The target was 5-formyltetrahydrofolate cyclo-ligase from Candidatus Manganitrophaceae bacterium.

Target sequence: MPHEAEKKSIRKKLQLERRGIGATERHRKSQAIMAFLLQLDPFRKARTIQLYLSYATEVETSPIFHFARRKNKQIAVPILDRAHCALQFSELNTLSPHMLEKSPLGISQPRLEFQKKIDPKTIDLWIIPGLAFDPQGNRLGYGKGYYDRALQNIQQPVLGLAFEIQIIPHLPVETRDVPVDYIITEKRTIVCKGGRTT

Starting minibinder sequence: MKVYKFNLELLKSMSREELKKVVKEIVIKIYKESGDELNDEQKKELKESFFFVEDDGVYLTFGKHFFFFSFETNEVEVFPQ

Here is the predicted structure of the unmutated complex.
Amino acid sequence: MPHEAEKKSIRKKLQLERRGIGATERHRKSQAIMAFLLQLDPFRKARTIQLYLSYATEVETSPIFHFARRKNKQIAVPILDRAHCALQFSELNTLSPHMLEKSPLGISQPRLEFQKKIDPKTIDLWIIPGLAFDPQGNRLGYGKGYYDRALQNIQQPVLGLAFEIQIIPHLPVETRDVPVDYIITEKRTIVCKGGRTT
Amino acid sequence: MKVYKFNLELLKSMSREELKKVVKEIVIKIYKESGDELNDEQKKELKESFFFVEDDGVYLTFGKHFFFFSFETNEVEVFPQ
């Protein structure tokens, strides 16, 4: 692909910069991101959300999970299917450790015996991670294309959560890359002009 | 999850500023009663923590816990993060 060297360089840089955010600062910034999210109309209206389970240096999502459950939103979380290089999605009602396992990539997911598959077309709002975003809604993931494949036929809104340092002016774009409609950082909500819905 | 009872009817009538103070005082009391009394640095951190007022209650994240103060049940629910 014509942009792979540039994408690899951006991923390496942003992974390093995000690791530089200490735990206390990440917690505070994640609280600020949640404050913006709670005011976002697509989030407030959604009955079913997809929500990634944060790990390592990502924006923390467990407070969002608890809030959404108290509002009776159905939550679909990703399940890694490495055999098919794909994401599936399962209902999850609690973050209790006995319900969870680590995927081969080290990310929490529902244990196989508790998985309750969700049809992606029933998801009203997608809340996804990324290493970098630009204001047009372009997203750079971890390099495996899991969300780009999962979102190919999805018409519902897609929201990226990121720290402000992950926002760069311009990302290289390829035809198979799926943009987001909104980006929330600790400083702002970005409504993306190149977004897939309006 | 731990559950603590309090009088939510008074909370619903409070201004946002008074509600902010009372909710955080309840959090301090919960920590004291659990044997993990907050020091002055932690109390300052709590003072700066985000809280959210919704029609069903108050939501607050502090430290390794998520707190929900239910206007319906007169309880505070405490979840680990």

Every structure and binding outcome described here was computed, and none was measured in an experiment.

## Trial 1: Y59N and E77L

Per the model, Y59N with E77L probably impaired recognition of the target severely. In the binder's sheet, Tyr59 on strand 3 had rested against target Phe67 and Arg70, while Glu77 on strand 5 formed a salt bridge with that arginine. The variant could not be placed reliably, so the cost of removing both a ring and a charge there was only an inference. The starting design remained the running best.

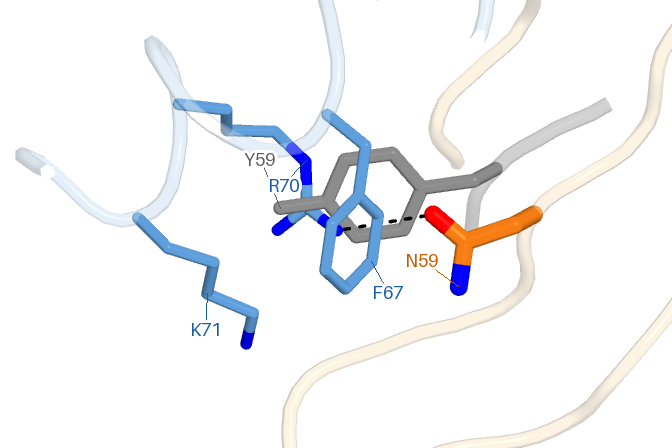
Y59N near target Phe67, Arg70 and Lys71, with the old side chain gray, the new one orange and target residues blue. Only one of the repeated predictions is pictured each time, with dashes for its possible hydrogen bonds; some don't hold up in repeat predictions, and the text doesn't count them.

## Trial 2: F50D and F68Y

According to the structural model, F50D with F68Y left binding about the same. Binder Phe50 on strand 2 had covered target Gln31, Ala32 and Ala35, whereas aspartate found no lasting partner. On strand 4, tyrosine at 68 lay against target Arg70 as phenylalanine had. The ring at 50 thus appeared dispensable, unless F68Y offset its loss. Neither substitution was kept.

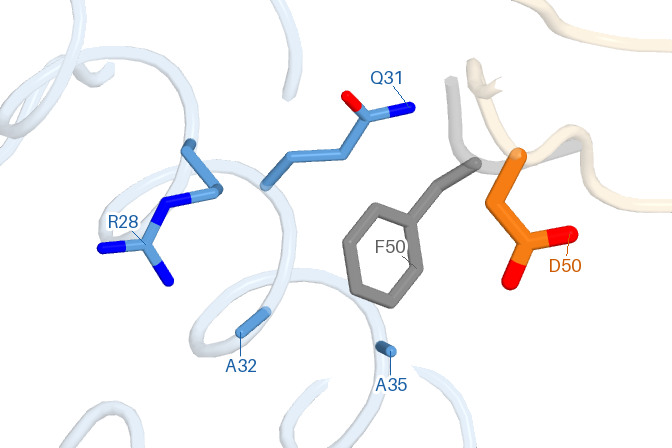
F50D beside target Gln31, Ala32 and Ala35.

## Trial 3: E77V and F79Y

Following E77V and F79Y, both on strand 5, predicted binding was enhanced. Valine at 77 gave up the salt bridge to target Arg70. Binder Tyr79, however, kept the old ring's contact with target His66 and also reached Arg70, adding packing and a hydrogen bond. Its hydroxyl plausibly supplied another way to hold the arginine, though the substitutions were not separated. Both entered the running best.

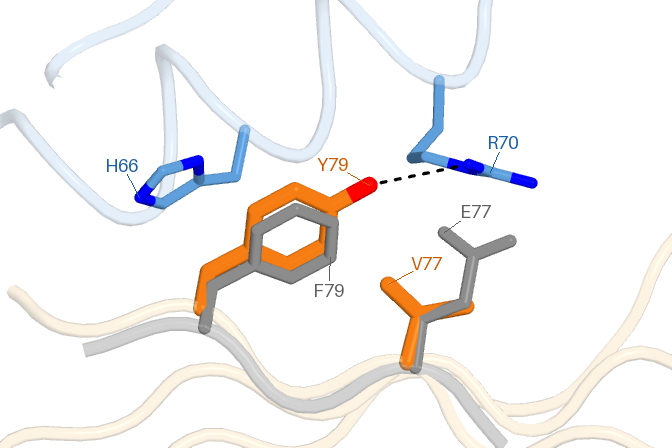
F79Y and E77V with target His66 and Arg70.

## Trial 4: D55E, D56E and F66H

Under D55E, D56E and F66H, modelled binding was worse. Both binder loop aspartates had paired with target Lys71, but after lengthening only position 56 did. On strand 4, binder Phe66 had touched target Met34, Pro63, His66 and Phe67. Histidine gained a hydrogen bond to target Ser62 but left Met34 and Phe67. Either the lost charge pair or the reduced hydrophobic contact could have been responsible, and the set was dropped.

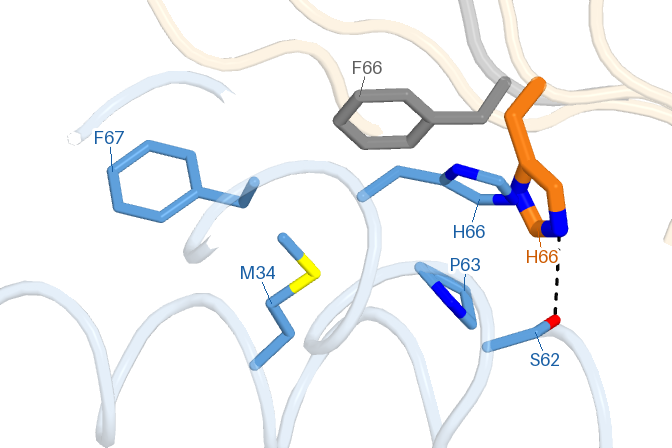
F66H among target Met34, Ser62, Pro63, His66 and Phe67.

## Trial 5: E48K and Q81N

For predicted binding, E48K with Q81N was beneficial. Position 48 on the binder's second helix made no persistent contact with either charge. At the binder's C terminus, the shorter Asn81 retained target Pro63 and added Ser62, perhaps a closer fit. Contacts with target Gln31 and Met34 were lost elsewhere, so the structures did not fully explain the gain. Both substitutions were carried forward.

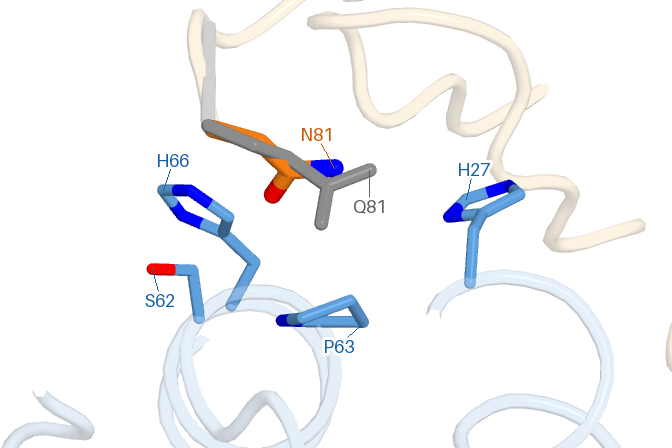
Q81N near target Ser62 and Pro63.

## Trial 6: Y79F and N81Q

Per the model, the reversions Y79F and N81Q probably weakened recognition greatly. Without its hydroxyl, binder residue 79 met only target His66 and let go of Arg70, while glutamine at 81 lost target Ser62. With valine still at 77, neither strand 5 position now held the arginine, which may explain the size of the drop. The running best kept Tyr79 and Asn81.

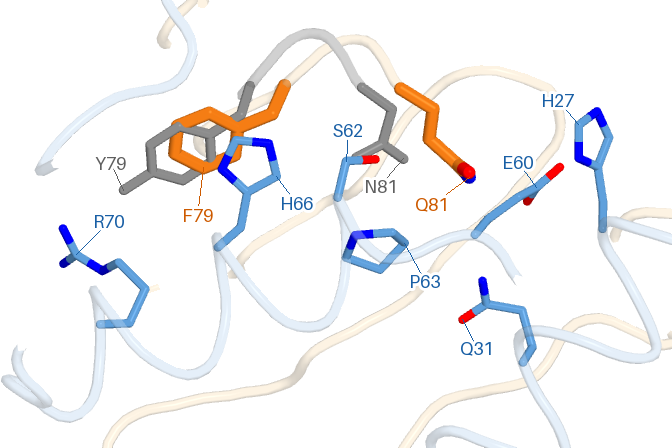
N81Q and Y79F with target Ser62, Pro63, His66 and Arg70.

## Trial 7: E45H and F66K

According to the structural model, E45H with F66K sharply decreased binding, and the binder adopted a different pose. Histidine at 45, on helix 2, leaned on target Thr24, which glutamate had only grazed. Lysine at 66 abandoned target Pro63, His66 and Phe67 and merely brushed Ser62. A charge probably suited that largely nonpolar patch poorly. Neither substitution was retained.

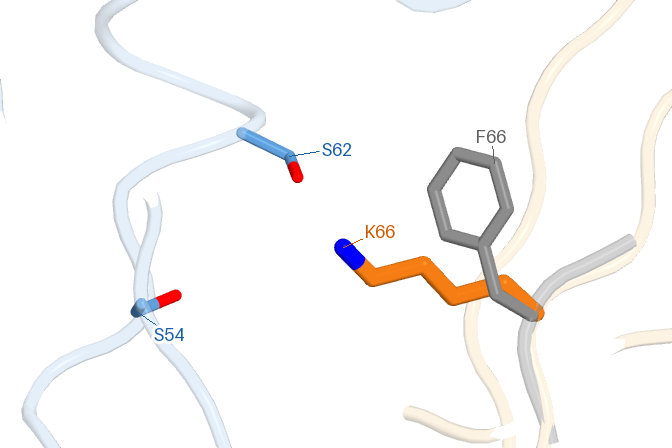
F66K near target Ser54 and Ser62, with the old binder laid onto the new pose.

## Trial 8: E54L and F66M

Following E54L and F66M, computed binding was greatly reduced. Binder Glu54 on strand 2 had formed salt bridges with target Arg44 and Lys71, and leucine preserved only its contact with target Phe67. Methionine at 66 stayed on target His66 and Phe67 but lost Pro63, as did binder Asn81. Removing the acid from a basic site was a likely cost, though methionine may have contributed. The pair was discarded.

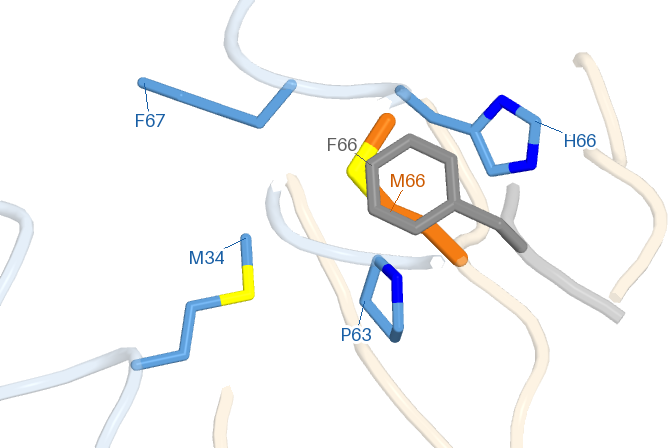
F66M beside target Pro63, His66 and Phe67.

## Trial 9: Y59F and F66Y

Under Y59F and F66Y, predicted binding was far worse. Phenylalanine at 59 kept target Phe67 but exchanged Arg70 and Lys71 for Met34. Tyrosine at 66 traded target Phe67 for Ser62, and binder Pro80 lost its backbone hydrogen bond to target His66. Seemingly conservative changes therefore rearranged the contacts, perhaps because a hydroxyl suited the basic surroundings of 59 better than the nonpolar ones of 66. The running best stood.

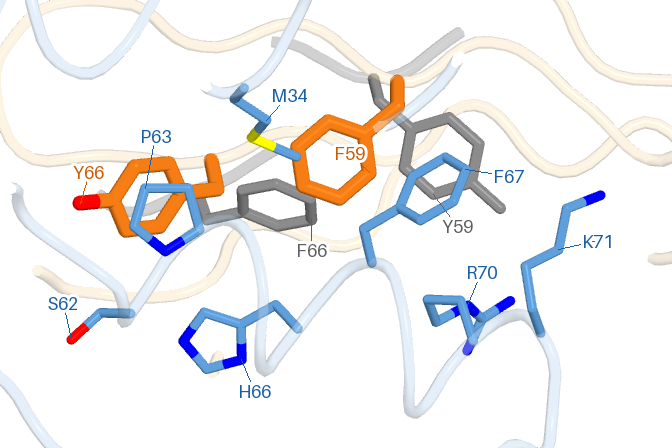
F66Y and Y59F with target Met34, Ser62, Phe67, Arg70 and Lys71.

## Trial 10: E54N and N81R

For modelled binding, E54N with N81R was very harmful. Asparagine at 54 removed the charge that had paired with target Arg44 and Lys71, and arginine at 81 put a long cation where a small amide had met target Ser62 and Pro63. No dependable complex emerged to show which mattered more, and neither was kept.

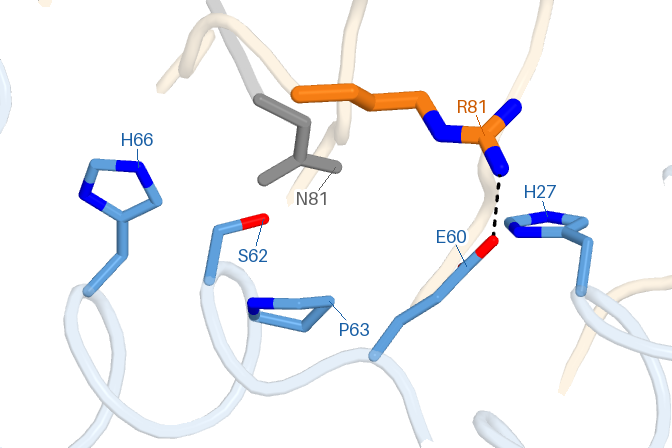
N81R near target Glu60, Ser62 and Pro63.

## Trial 11: T61V and F66L

Per the model, T61V with F66L probably enhanced recognition of the target. On strand 3, replacing the hydroxyl of binder Thr61 with a methyl extended its contacts from target Gln31 to Met34 and Pro63. Leucine at 66 preserved contact with target Pro63, His66 and Phe67, so a ring was not required. Together these aliphatic side chains may have fitted the nonpolar patch better. Binder Tyr59 also gained a hydrogen bond to target Arg70. Both substitutions joined the running best.

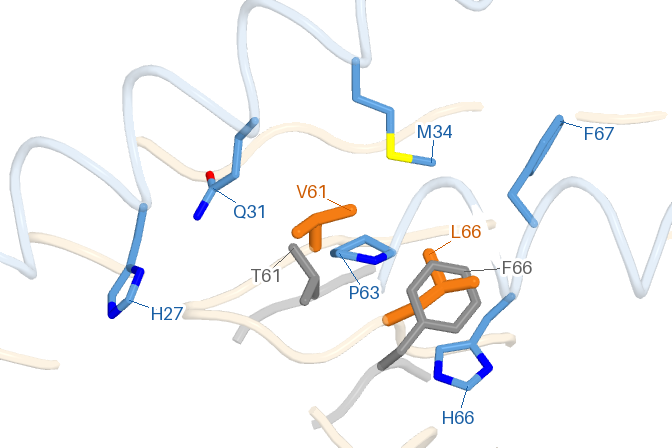
F66L and T61V among target Gln31, Met34, Pro63, His66 and Phe67.

## Trial 12: E45W and E54S

According to the structural model, E45W with E54S decreased binding. Binder Glu45 had touched target Thr24 and formed a salt bridge with Arg28, whereas tryptophan simply lay against that arginine. Serine at 54 offered a hydrogen bond to target Lys71 in place of salt bridges to Arg44 and Lys71. Both substitutions removed acids facing basic residues, a plausible cause of the decline, and both were dropped.

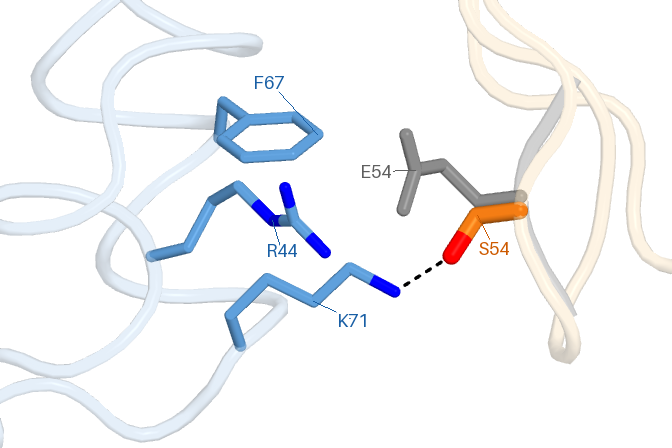
E54S with target Arg44, Phe67 and Lys71.

## Trial 13: Y59Q and N81T

Following Y59Q and N81T, expected binding fell steeply. Glutamine at 59 still hydrogen-bonded to target Arg70 and reached the backbone of Pro63, but lost the ring's contacts with Phe67 and Lys71. Threonine at 81 gave up a hydrogen bond to target Ser62, and binder Glu45 parted from target Arg28. The new polar contact apparently could not offset these losses. The running best was unchanged.

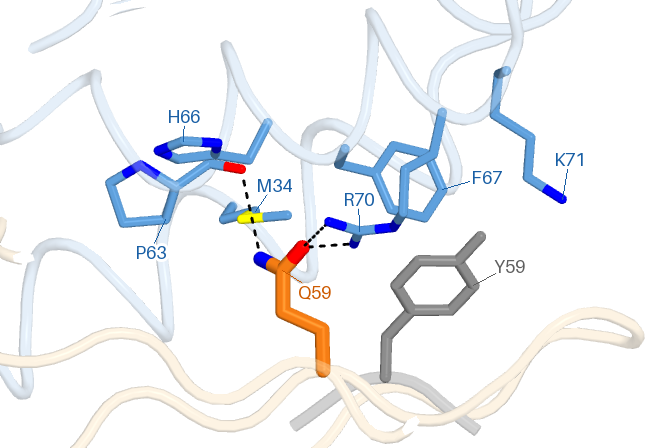
Y59Q beside target Pro63, Phe67, Arg70 and Lys71.

## Trial 14: S49H, Y59V and Y79W

Under S49H, Y59V and Y79W, computed binding was much worse. Binder Ser49, in a loop, had only skimmed target Gln31, but both tyrosines had rested on target Arg70 and hydrogen-bonded to it. Losing their hydroxyls and the ring at 59 seemed the likelier cause, although the variant's placement was too uncertain to check. None was carried forward.

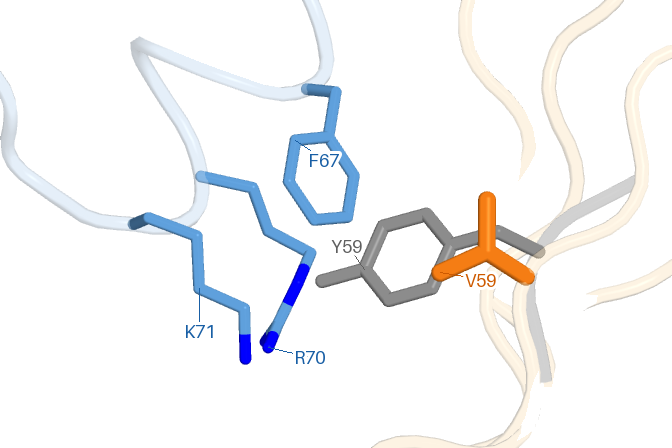
Y59V near target Phe67, Arg70 and Lys71.

## Trial 15: F62Q and G63T

For predicted binding, F62Q with G63T was essentially inconsequential. Binder position 62 on strand 3 only grazed target Gln31 before and after. Threonine in the adjoining loop gained contact with target His27 and a backbone hydrogen bond to Gln31, while binder Val61, Leu66 and Pro80 each lost some packing. Gains and losses may have cancelled, and the pair was not adopted.

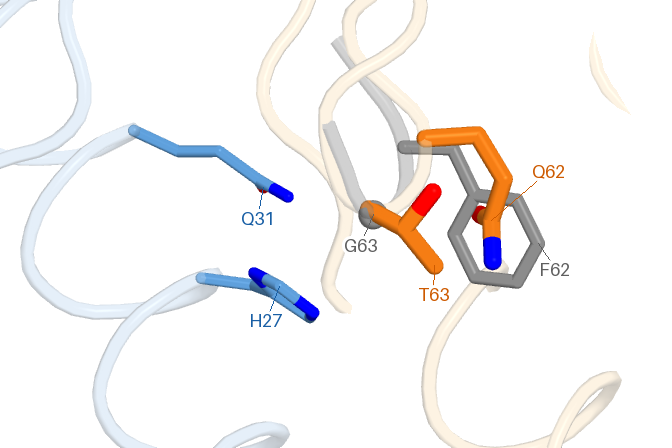
G63T and F62Q with target His27 and Gln31.

## Trial 16: E54R, Y59A and Y79T

Per the model, E54R, Y59A and Y79T together probably impaired recognition heavily. Arginine at 54 reversed the charge facing target Arg44 and Lys71, while the smaller residues at 59 and 79 removed rings that had held target Arg70. Repulsion and lost packing were reasonable suspects, but no trustworthy arrangement was found. The running best stayed in place.

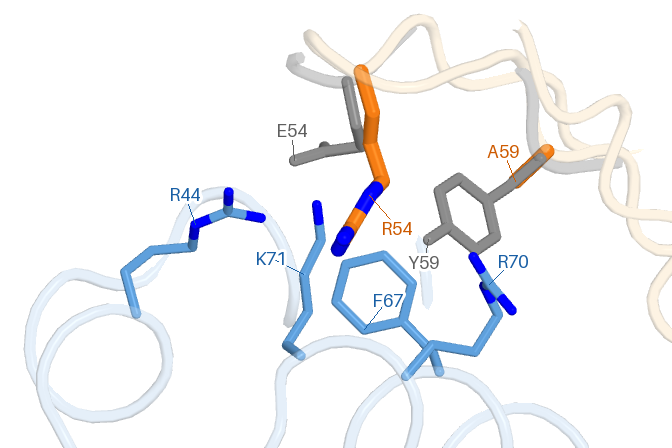
E54R and Y59A near target Arg44, Phe67, Arg70 and Lys71, with the variant laid onto the earlier design's pose.

## Trial 17: L10G, F50L and V77E

According to the structural model, L10G, F50L and V77E increased binding. Leucine at 50 kept target Gln31 and Ala35, exchanged Ala32 for Met34 and gained a backbone hydrogen bond to Gln31. Glutamate at 77 restored the salt bridge to target Arg70, now alongside binder Tyr79, although binder Tyr59 lost its hydrogen bond there. Binder loop position 10 had no stable target contact in either form. Both interface substitutions offered plausible gains, but none of the three was isolated. All entered the running best.

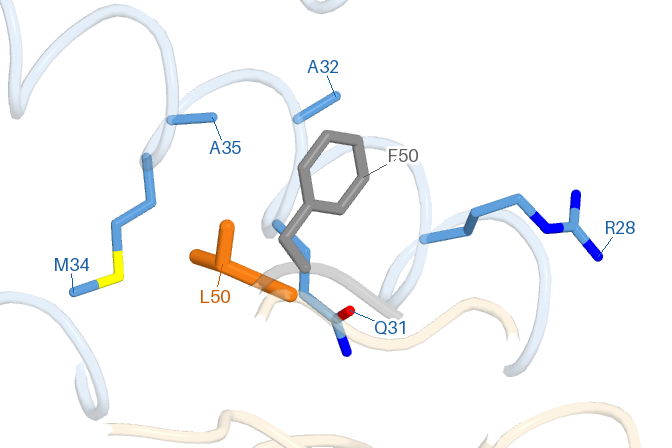
F50L among target Gln31, Ala32, Met34 and Ala35.

## Trial 18: V3I and F52V

Following V3I and F52V, modelled binding was practically unaltered. Binder position 3 on strand 1 did not engage the target with either residue. On strand 2, binder Phe52 had spanned target Met34, Leu38 and Phe67, whereas valine reached only Leu38. Binder Val61 picked up target Met34, possibly compensating. Neither substitution was kept.

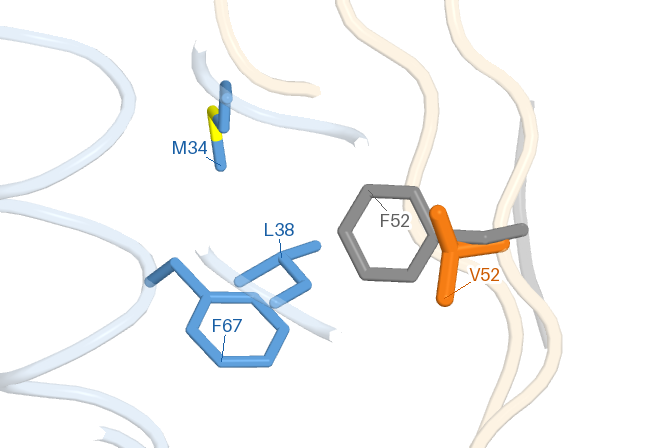
F52V beside target Met34, Leu38 and Phe67.

## The resulting design

The overall best design came from trial 17 and was predicted to bind far better than the start, with a confidently modelled interface. It carried L10G, E48K, F50L, T61V, F66L, F79Y and Q81N, with position 77 returned to glutamate.

Final sequence: MKVYKFNLEGLKSMSREELKKVVKEIVIKIYKESGDELNDEQKKELKKSLFFVEDDGVYLVFGKHLFFFSFETNEVEVYPN

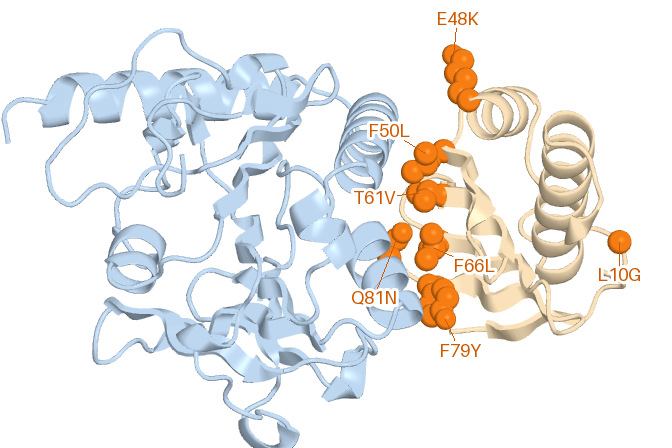
The whole final complex, with the target pale blue, the binder pale orange and side chains that differ from the start as orange spheres.

## What this target wanted from a binder

The predictions favored a sheet with a hydrophobic center and acids facing the target's basic residues. Binder Leu50, Phe52, Val61 and Leu66 covered the surface around target Met34, Leu38, Pro63 and Phe67. Aliphatic side chains served well there, and designs without a ring at 50, 52 or 66 could match or beat the running best. Around that center, binder Glu54 paired with target Arg44 and Lys71, binder Asp55 and Asp56 with target Lys71, and binder Glu45 with target Arg28. The favored partners for target Arg70 were tyrosines at 59 and 79, supported by a ring at 68 and glutamate at 77. Asparagine was preferred at 81.

The predictions disfavored every design that replaced binder Glu54, Tyr59, Tyr79 or Asn81, or put histidine, lysine, tyrosine or methionine at 66. Because substitutions always came in groups, these were recurring patterns rather than isolated effects. The most consistent were to keep the acid at 54 and the whole tyrosine, ring and hydroxyl, at 59.